Fitting an antibody to a gamma-glutamylcyclotransferase family protein

How can an antibody grip a surface that mixes charged side chains, histidine rings, hydrophobic groups and exposed loop backbone? Polar groups need partners when they give up water, while nonpolar ones need a close fit. Here an antibody Fv meets that problem on a gamma-glutamylcyclotransferase family protein from Salinisphaera shabanensis. All structures and binding outcomes below are computed, not measured.

Target sequence: MHQVFVYGTLRPGGRNHHFMATATHLGAYTTPAAFTLLDTGPYPAALDEGKTALVGDVFTVDDDTFAALDRLEDYPVHYTRRKLATDYGDAWVYLWIAAQDPTWPVIDHGDWCRHMREHSDNS

Starting design: VH: QVQLKQSGAELMKPGASVKISCKATGYNIILNPVEWVKQRPGHGLEWIGEIAPGVGQTNYNEKFKGKATLTADTSSNTAYMQLSSLTSEDSAVYYCARFGVFLKGRPQPAAMDFWGQGTSVTVSS VL: DIQLTQSPASLSASVGETVTITCRASGNTGGWWAWYQQKQGKSPQLLVYNANNLADGVPSRFSGSGSGTQYSLKINSLQPEDFGNYYCQHDYGNRVTFGGGTKLELK

The two are predicted to dock like this:
Amino acid sequence: MHQVFVYGTLRPGGRNHHFMATATHLGAYTTPAAFTLLDTGPYPAALDEGKTALVGDVFTVDDDTFAALDRLEDYPVHYTRRKLATDYGDAWVYLWIAAQDPTWPVIDHGDWCRHMREHSDNS
Amino acid sequence: QVQLKQSGAELMKPGASVKISCKATGYNIILNPVEWVKQRPGHGLEWIGEIAPGVGQTNYNEKFKGKATLTADTSSNTAYMQLSSLTSEDSAVYYCARFGVFLKGRPQPAAMDFWGQGTSVTVSS
Amino acid sequence: DIQLTQSPASLSASVGETVTITCRASGNTGGWWAWYQQKQGKSPQLLVYNANNLADGVPSRFSGSGSGTQYSLKINSLQPEDFGNYYCQHDYGNRVTFGGGTKLELK
């Protein structure tokens, strides 16, 4: 079993949340303000630097789910992962390491799901 | 081989409700969302919403909130859509479709890779 | 909501011609783009996902391209089986929108 902190499409309400079908949701968590969250369009990219807190959720996942998450995130090519301390213990977080597009907007409030809802509502 | 088989055509009175089934074979529906799409003659395709049975998550097009209710029974590998308070505007062909999971490169694709045969709903006036 | 303008609405062409169908979004959206073919009396079938990837079994004469607000489906050397309706689709995570469709008819 692995603990994973997710801040993007894997969160409840996110497009890829179905990957978490066998996972156990431990709860919501907001990281320290140590990241940058970018909008790539279809998904977010968090950089391991900056002054933004990431809004997310922590799950426990089995080995098969964890392997599927590595493939979804194209680890270790587009995302790397590292351990992050949370209220639920240490959890893996996926962090962007591929080339960046300078036109990607910054999500200053750190909440991908809120960001997506605001774009849907403003259409 | 993946297949989605929908329930048969329905002739309904105004104000009634109808429930359309979508039985999947060749895969387990907990693995992929099931999408629902409306098609009236001359109006193209219109997304109704989706259900992710494995996590119990639904997402609806705002236009269909209150009209459509999406459910699933994982033990029978079947998704359902109920349409309530039927009017002539609900006369259409309704499709279920599987949300495909394509793990080639980035970004992740979002597309409907397998479709049911469609269910015709006719609301008499 | 993001609106999709698909053009042309109708197109007549001969076997062997090359045609392009275009879909334009009302704003720069990101998200995922797909194309579907629907023949008369049949369910839609996926042709292209994520803007430029062919679905399994789709002939290489089909191609998708685009960026920003405009995406296109190109069909090289039309075959008799290519006539029918085409739809673009945009998926912005939790909202799916279809274009109005293009009817491709034999000239």

Binder residues are marked VH or VL, and numbering is sequential along each chain.

The first candidate is VH R106P. In CDR-H3, the arginine lies against target Y43, D74 and H78 and hydrogen-bonds to the backbone of L72. After this change, how well does the antibody bind?

Prediction: Probably better than before, and the change is kept. The proline only grazes target H78, but neighboring VH P107 now rests on it. VH E50 gains packing against target R15, while VL W32 loses it. Consecutive prolines may hold the loop in a useful shape, outweighing the lost arginine contacts.

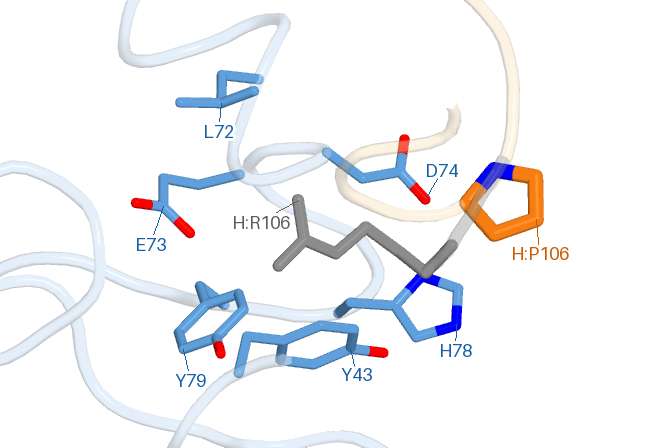
VH R106P, with the old side chain gray, the new one orange, and target residues including Y43, D74 and H78 blue. The close-ups each come from a single predicted structure, whose polar contacts are dashed; the description keeps to bonds found in a majority of the models.

Next comes VH E35D + VH G54I + VL T29Y. The CDR-H1 glutamate forms a salt bridge with target R15, the CDR-H2 glycine brushes target A21, and the CDR-L1 threonine brushes target G41. Is binding weaker or stronger?

Prediction: Much weaker. The antibody cannot be placed reliably on the target, so there are no new contacts to interpret and no single change to blame.

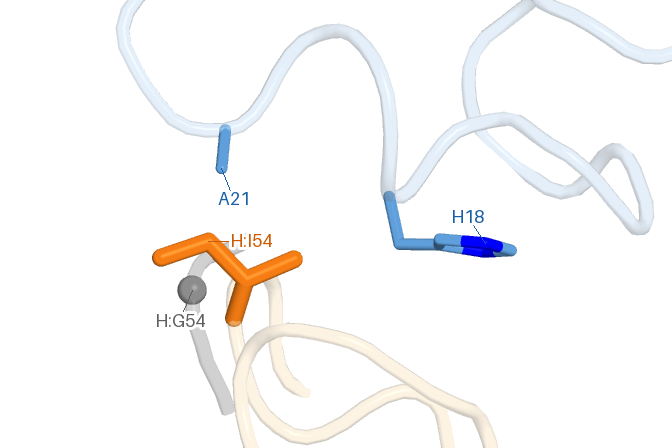
VH G54I beside target H18 and A21.

VL G31P replaces a CDR-L1 glycine that just reaches target P42. Is this candidate predicted to bind more strongly than the best design so far?

Prediction: No, it appears to bind more weakly. The proline makes no lasting contact, and VH E50 loses its packing on target R15. Proline may restrict a backbone that needs some freedom here.

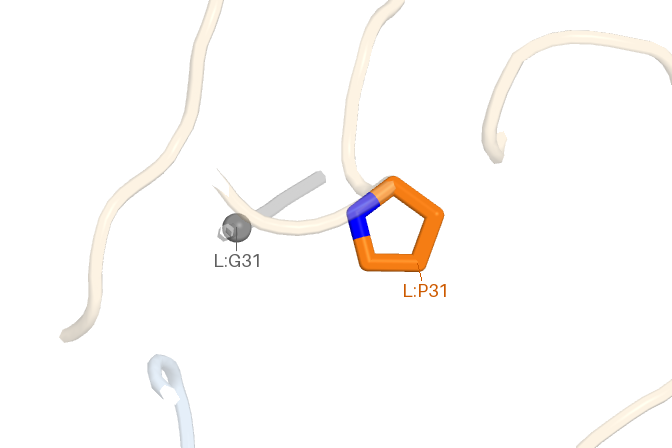
VL G31P, with the earlier binder overlaid on the new pose and no target residue near enough to draw.

VH V55H replaces a CDR-H2 valine nestled against target H17, H18 and A21. How does predicted affinity change?

Prediction: It falls sharply. Histidine keeps target H17 and A21 but loses H18. Also gone are the VH E35 salt bridge to target R15, the VH Q57 hydrogen bond to target G14, and VL Y92 packing on target M116. The larger, more polar ring probably fits poorly and shifts the wider interface.

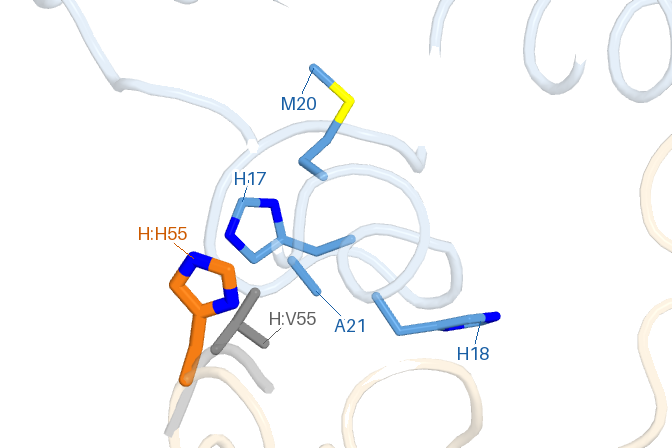
VH V55H among target H17, H18, M20 and A21.

In CDR-H3, VH Q108 hydrogen-bonds to target N16 and lies against Y43 and L72. Is binding impaired by VH Q108W?

Prediction: Yes, modelled binding is impaired. Tryptophan stays against target L72 and bonds to its backbone, but gives up N16 and Y43, while VH P107 loses its packing on target H78. The bulky ring may displace the loop.

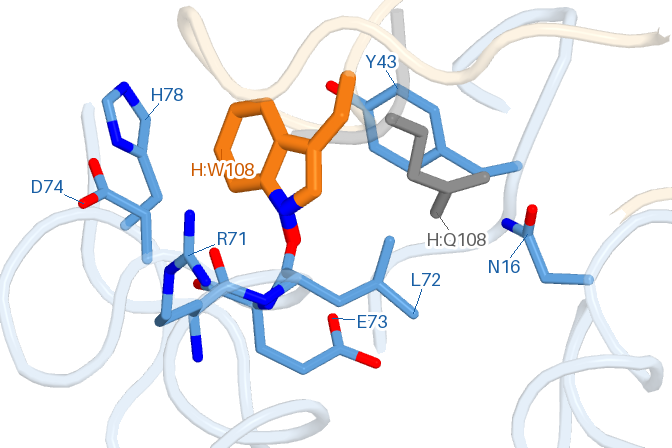
VH Q108W with target residues including N16, Y43, L72 and H78.

VH G100V adds a side chain at a CDR-H3 position with no consistent target contact. What verdict would you give it?

Prediction: Favorable; computed binding goes up, and the change joins VH R106P. Valine makes no consistent contact either. VL W32 regains its packing on target R15, while VH E35 and VH E50 lose their salt bridges to it. The contacts do not readily explain the gain, though valine may steady the loop from within.

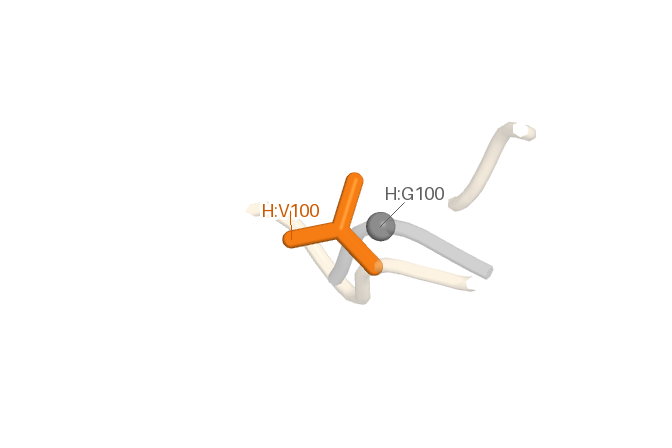
VH G100V, with no target residue near enough to draw.

VH Q108 now hydrogen-bonds to target N16, rests on L72, and bonds to R15 through its own backbone. After VH Q108G, how well does the antibody bind?

Prediction: Probably about as well as before, and the change is not kept. Glycine only skims target L72, but VH P106 settles against target Y43 and VH P107 against target Y79. This new packing may offset the loss of the glutamine.

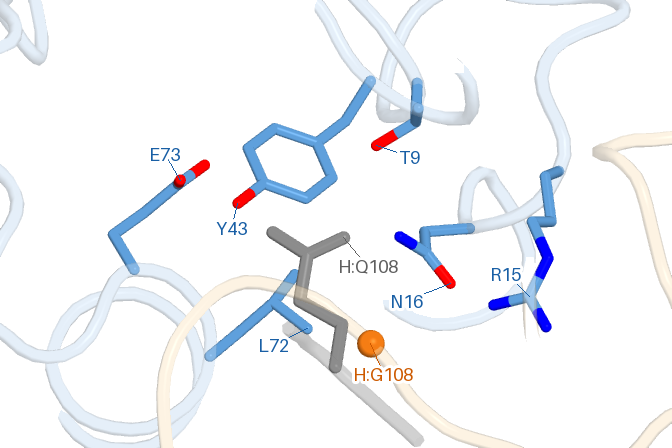
VH Q108G with target residues including R15, N16, Y43 and L72.

Consider VH A52E + VH P107W + VL G93D. The old residues make only glancing contacts: the CDR-H2 alanine with target H18, the CDR-H3 proline with target Y43, and the CDR-L3 glycine with target R15 and M116. Is binding weaker or stronger?

Prediction: Much weaker. The new side chains press against target H18, Y43 and M116 respectively, but VH V55 loses target H18 and VL Y92 loses target G41. Added bulk or charge may disturb the existing fit, though the effects cannot be separated. New contacts do not guarantee a gain.

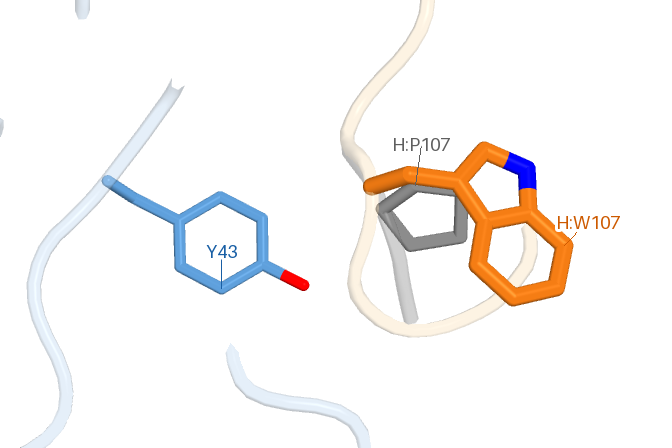
VH P107W beside target Y43.

Another candidate is VH V55G + VH Q57F + VH L103H. The valine sits against target H17, H18 and A21. The CDR-H2 glutamine hydrogen-bonds to the backbone of target G13 and G14 and touches H17, and the CDR-H3 leucine meets target R71 and L72. Is stronger binding predicted?

Prediction: No, it appears far weaker, and no dependable bound arrangement emerges. Altering two CDR-H2 contact residues together is a plausible cause, but the CDR-H3 change may contribute.

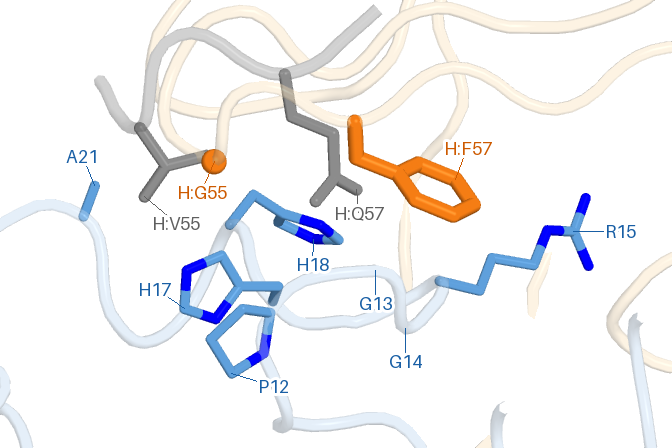
VH Q57F and VH V55G with target residues including G13, G14, H17, H18 and A21.

VL W32Y replaces a CDR-L1 tryptophan lying against target R15, P42 and Y43. What happens to predicted affinity?

Prediction: It holds steady, and tryptophan stays. Tyrosine retains only target P42, while the backbone of framework residue VL D1 gains a hydrogen bond to target S123. A smaller aromatic ring seems adequate here.

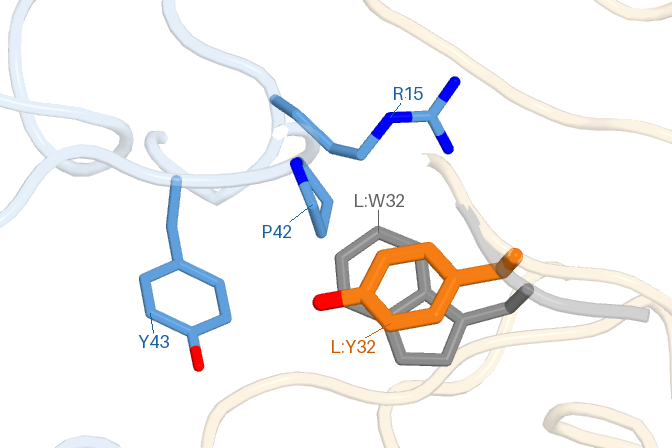
VL W32Y with target R15, P42 and Y43.

In the best design so far, VH P107 only grazes target Y43. Is binding impaired by VH P107A?

Prediction: Yes, it is expected to weaken. Alanine grazes the same residue, and VL D1 gains a backbone hydrogen bond to target S123, so contacts do not explain the drop. Proline's value may lie in constraining CDR-H3.

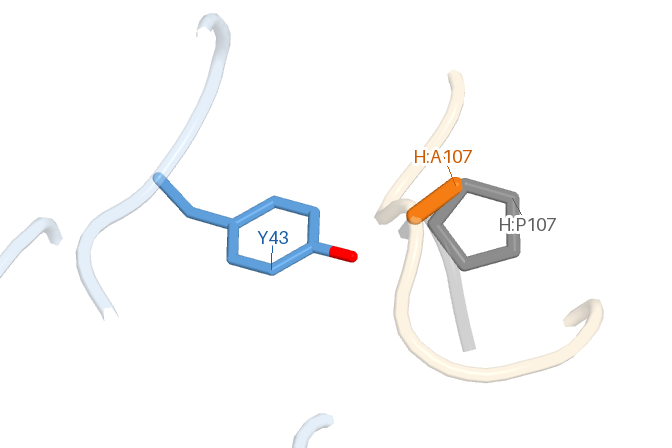
VH P107A beside target Y43.

VH Q57E puts an acid in place of the amide that bonds to the backbone of target G13 and G14 and lies against G13 and H17. What is your verdict?

Prediction: Neutral; computed binding is flat, and glutamine stays. Glutamate keeps a hydrogen bond to target G13 and the packing on H17, but loses the bond to G14. Its similar length and polar tip probably preserve enough of the fit.

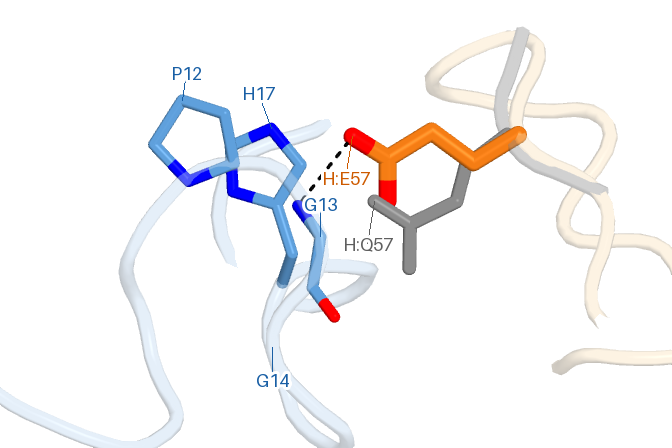
VH Q57E with target P12, G13, G14 and H17.

Now take VH L31F + VH L103P + VH Q108G. The CDR-H1 leucine brushes target H18, and the CDR-H3 leucine rests on target R71 and L72. The glutamine contacts target R15, N16 and L72. How well does this candidate bind?

Prediction: Probably better than the best design so far, and all three changes are kept. Phenylalanine reaches target T22, the proline has no stable contact, and glycine retains the backbone hydrogen bond to target R15. VH P106 gains target W96, and VH P107 gains target L72. Since VH Q108G alone makes little difference, the gain probably needs at least one of its companions, perhaps through aromatic packing or a reshaped CDR-H3.

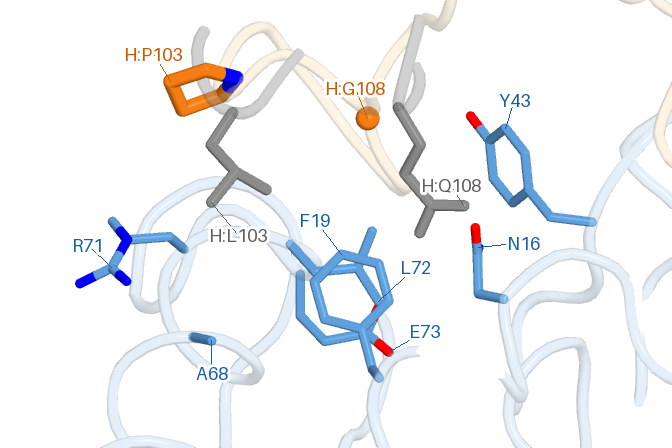
VH Q108G and VH L103P with target residues including N16, Y43, R71 and L72.

VH G54V replaces the CDR-H2 glycine that lightly touches target A21. Is binding weaker or stronger?

Prediction: Much weaker. Valine sits against target A21, and VH E50 regains its salt bridge and packing with target R15. However, VH V55 loses target H18, and both VH G108 and VL W32 lose their contacts with target R15. This position may need glycine's small size or backbone freedom, which would also fit the candidate containing VH G54I.

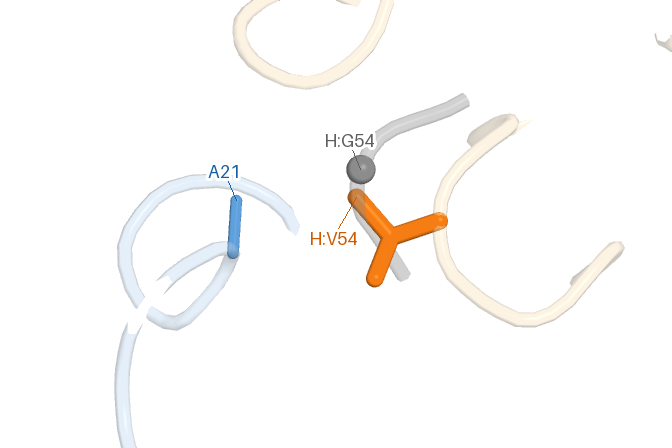
VH G54V beside target A21.

VH N32F replaces a CDR-H1 asparagine that skims target H18. Is this candidate predicted to bind more strongly?

Prediction: No, it appears comparable, and asparagine stays. The ring finds no regular partner on the target, suggesting that this side chain contributes little to the interface.

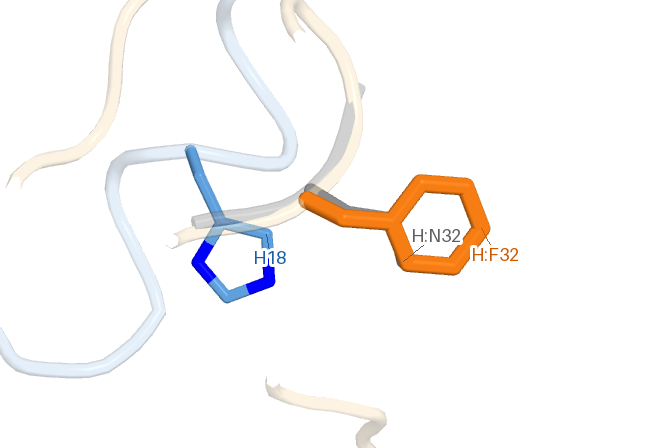
VH N32F near target H18.

VH Q57G removes the side chain that bonds to the backbone of target G13 and G14 and lies against G13 and H17. How does predicted affinity respond?

Prediction: It falls steeply. Glycine holds none of these contacts. Given that glutamate is tolerated, the likely requirement is a polar side chain long enough to reach the target loop.

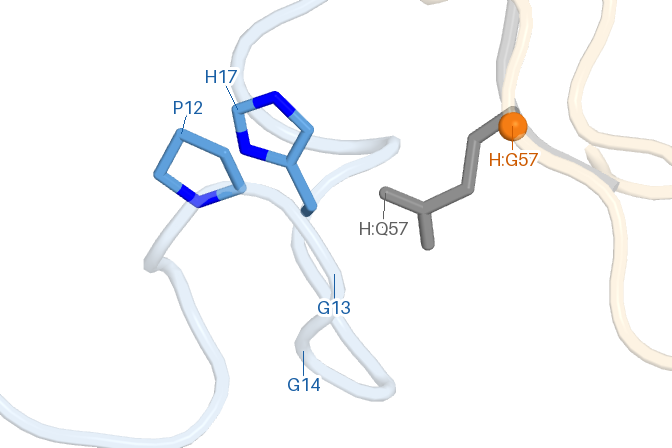
VH Q57G with target P12, G13, G14 and H17.

The best design overall carries VH L31F + VH G100V + VH L103P + VH R106P + VH Q108G, with VL unchanged. It is predicted to bind far better than the starting design, and its interface is modelled with confidence.

Final design: VH: QVQLKQSGAELMKPGASVKISCKATGYNIIFNPVEWVKQRPGHGLEWIGEIAPGVGQTNYNEKFKGKATLTADTSSNTAYMQLSSLTSEDSAVYYCARFVVFPKGPPGPAAMDFWGQGTSVTVSS VL: DIQLTQSPASLSASVGETVTITCRASGNTGGWWAWYQQKQGKSPQLLVYNANNLADGVPSRFSGSGSGTQYSLKINSLQPEDFGNYYCQHDYGNRVTFGGGTKLELK

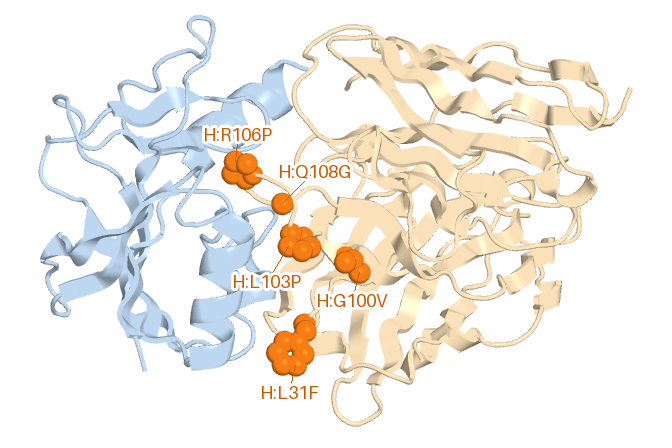
The final complex, with the target pale blue, the binder pale orange, and side chains that differ from the start as orange spheres.

What does this target want from a binder? In CDR-H2, the predictions favor glycine at VH 54, a compact hydrophobic valine at VH 55 against target H17, H18 and A21, and glutamine or glutamate at VH 57 reaching the backbone around target G13. In CDR-H3, they favor valine at VH 100 and prolines at VH 106 and 107, with the prolines together covering target Y43, L72, H78 and W96. Glycine suffices at VH 108, where the backbone bonds to target R15.

The modelled interface also surrounds target R15 with an acid, VL D91, and the rings of VH F99 and VL W32, the last replaceable by tyrosine. Extra salt bridges to that arginine do not reliably raise predicted affinity. VH F31, VH P33, VH V101 and VL Y92 add packing, though their individual worth is untested. The predictions argue against branched side chains at VH 54, histidine at VH 55, glycine at VH 57, alanine at VH 107, tryptophan at VH 108 and proline at VL 31, and against bulk that gains a local contact while disturbing the surrounding fit.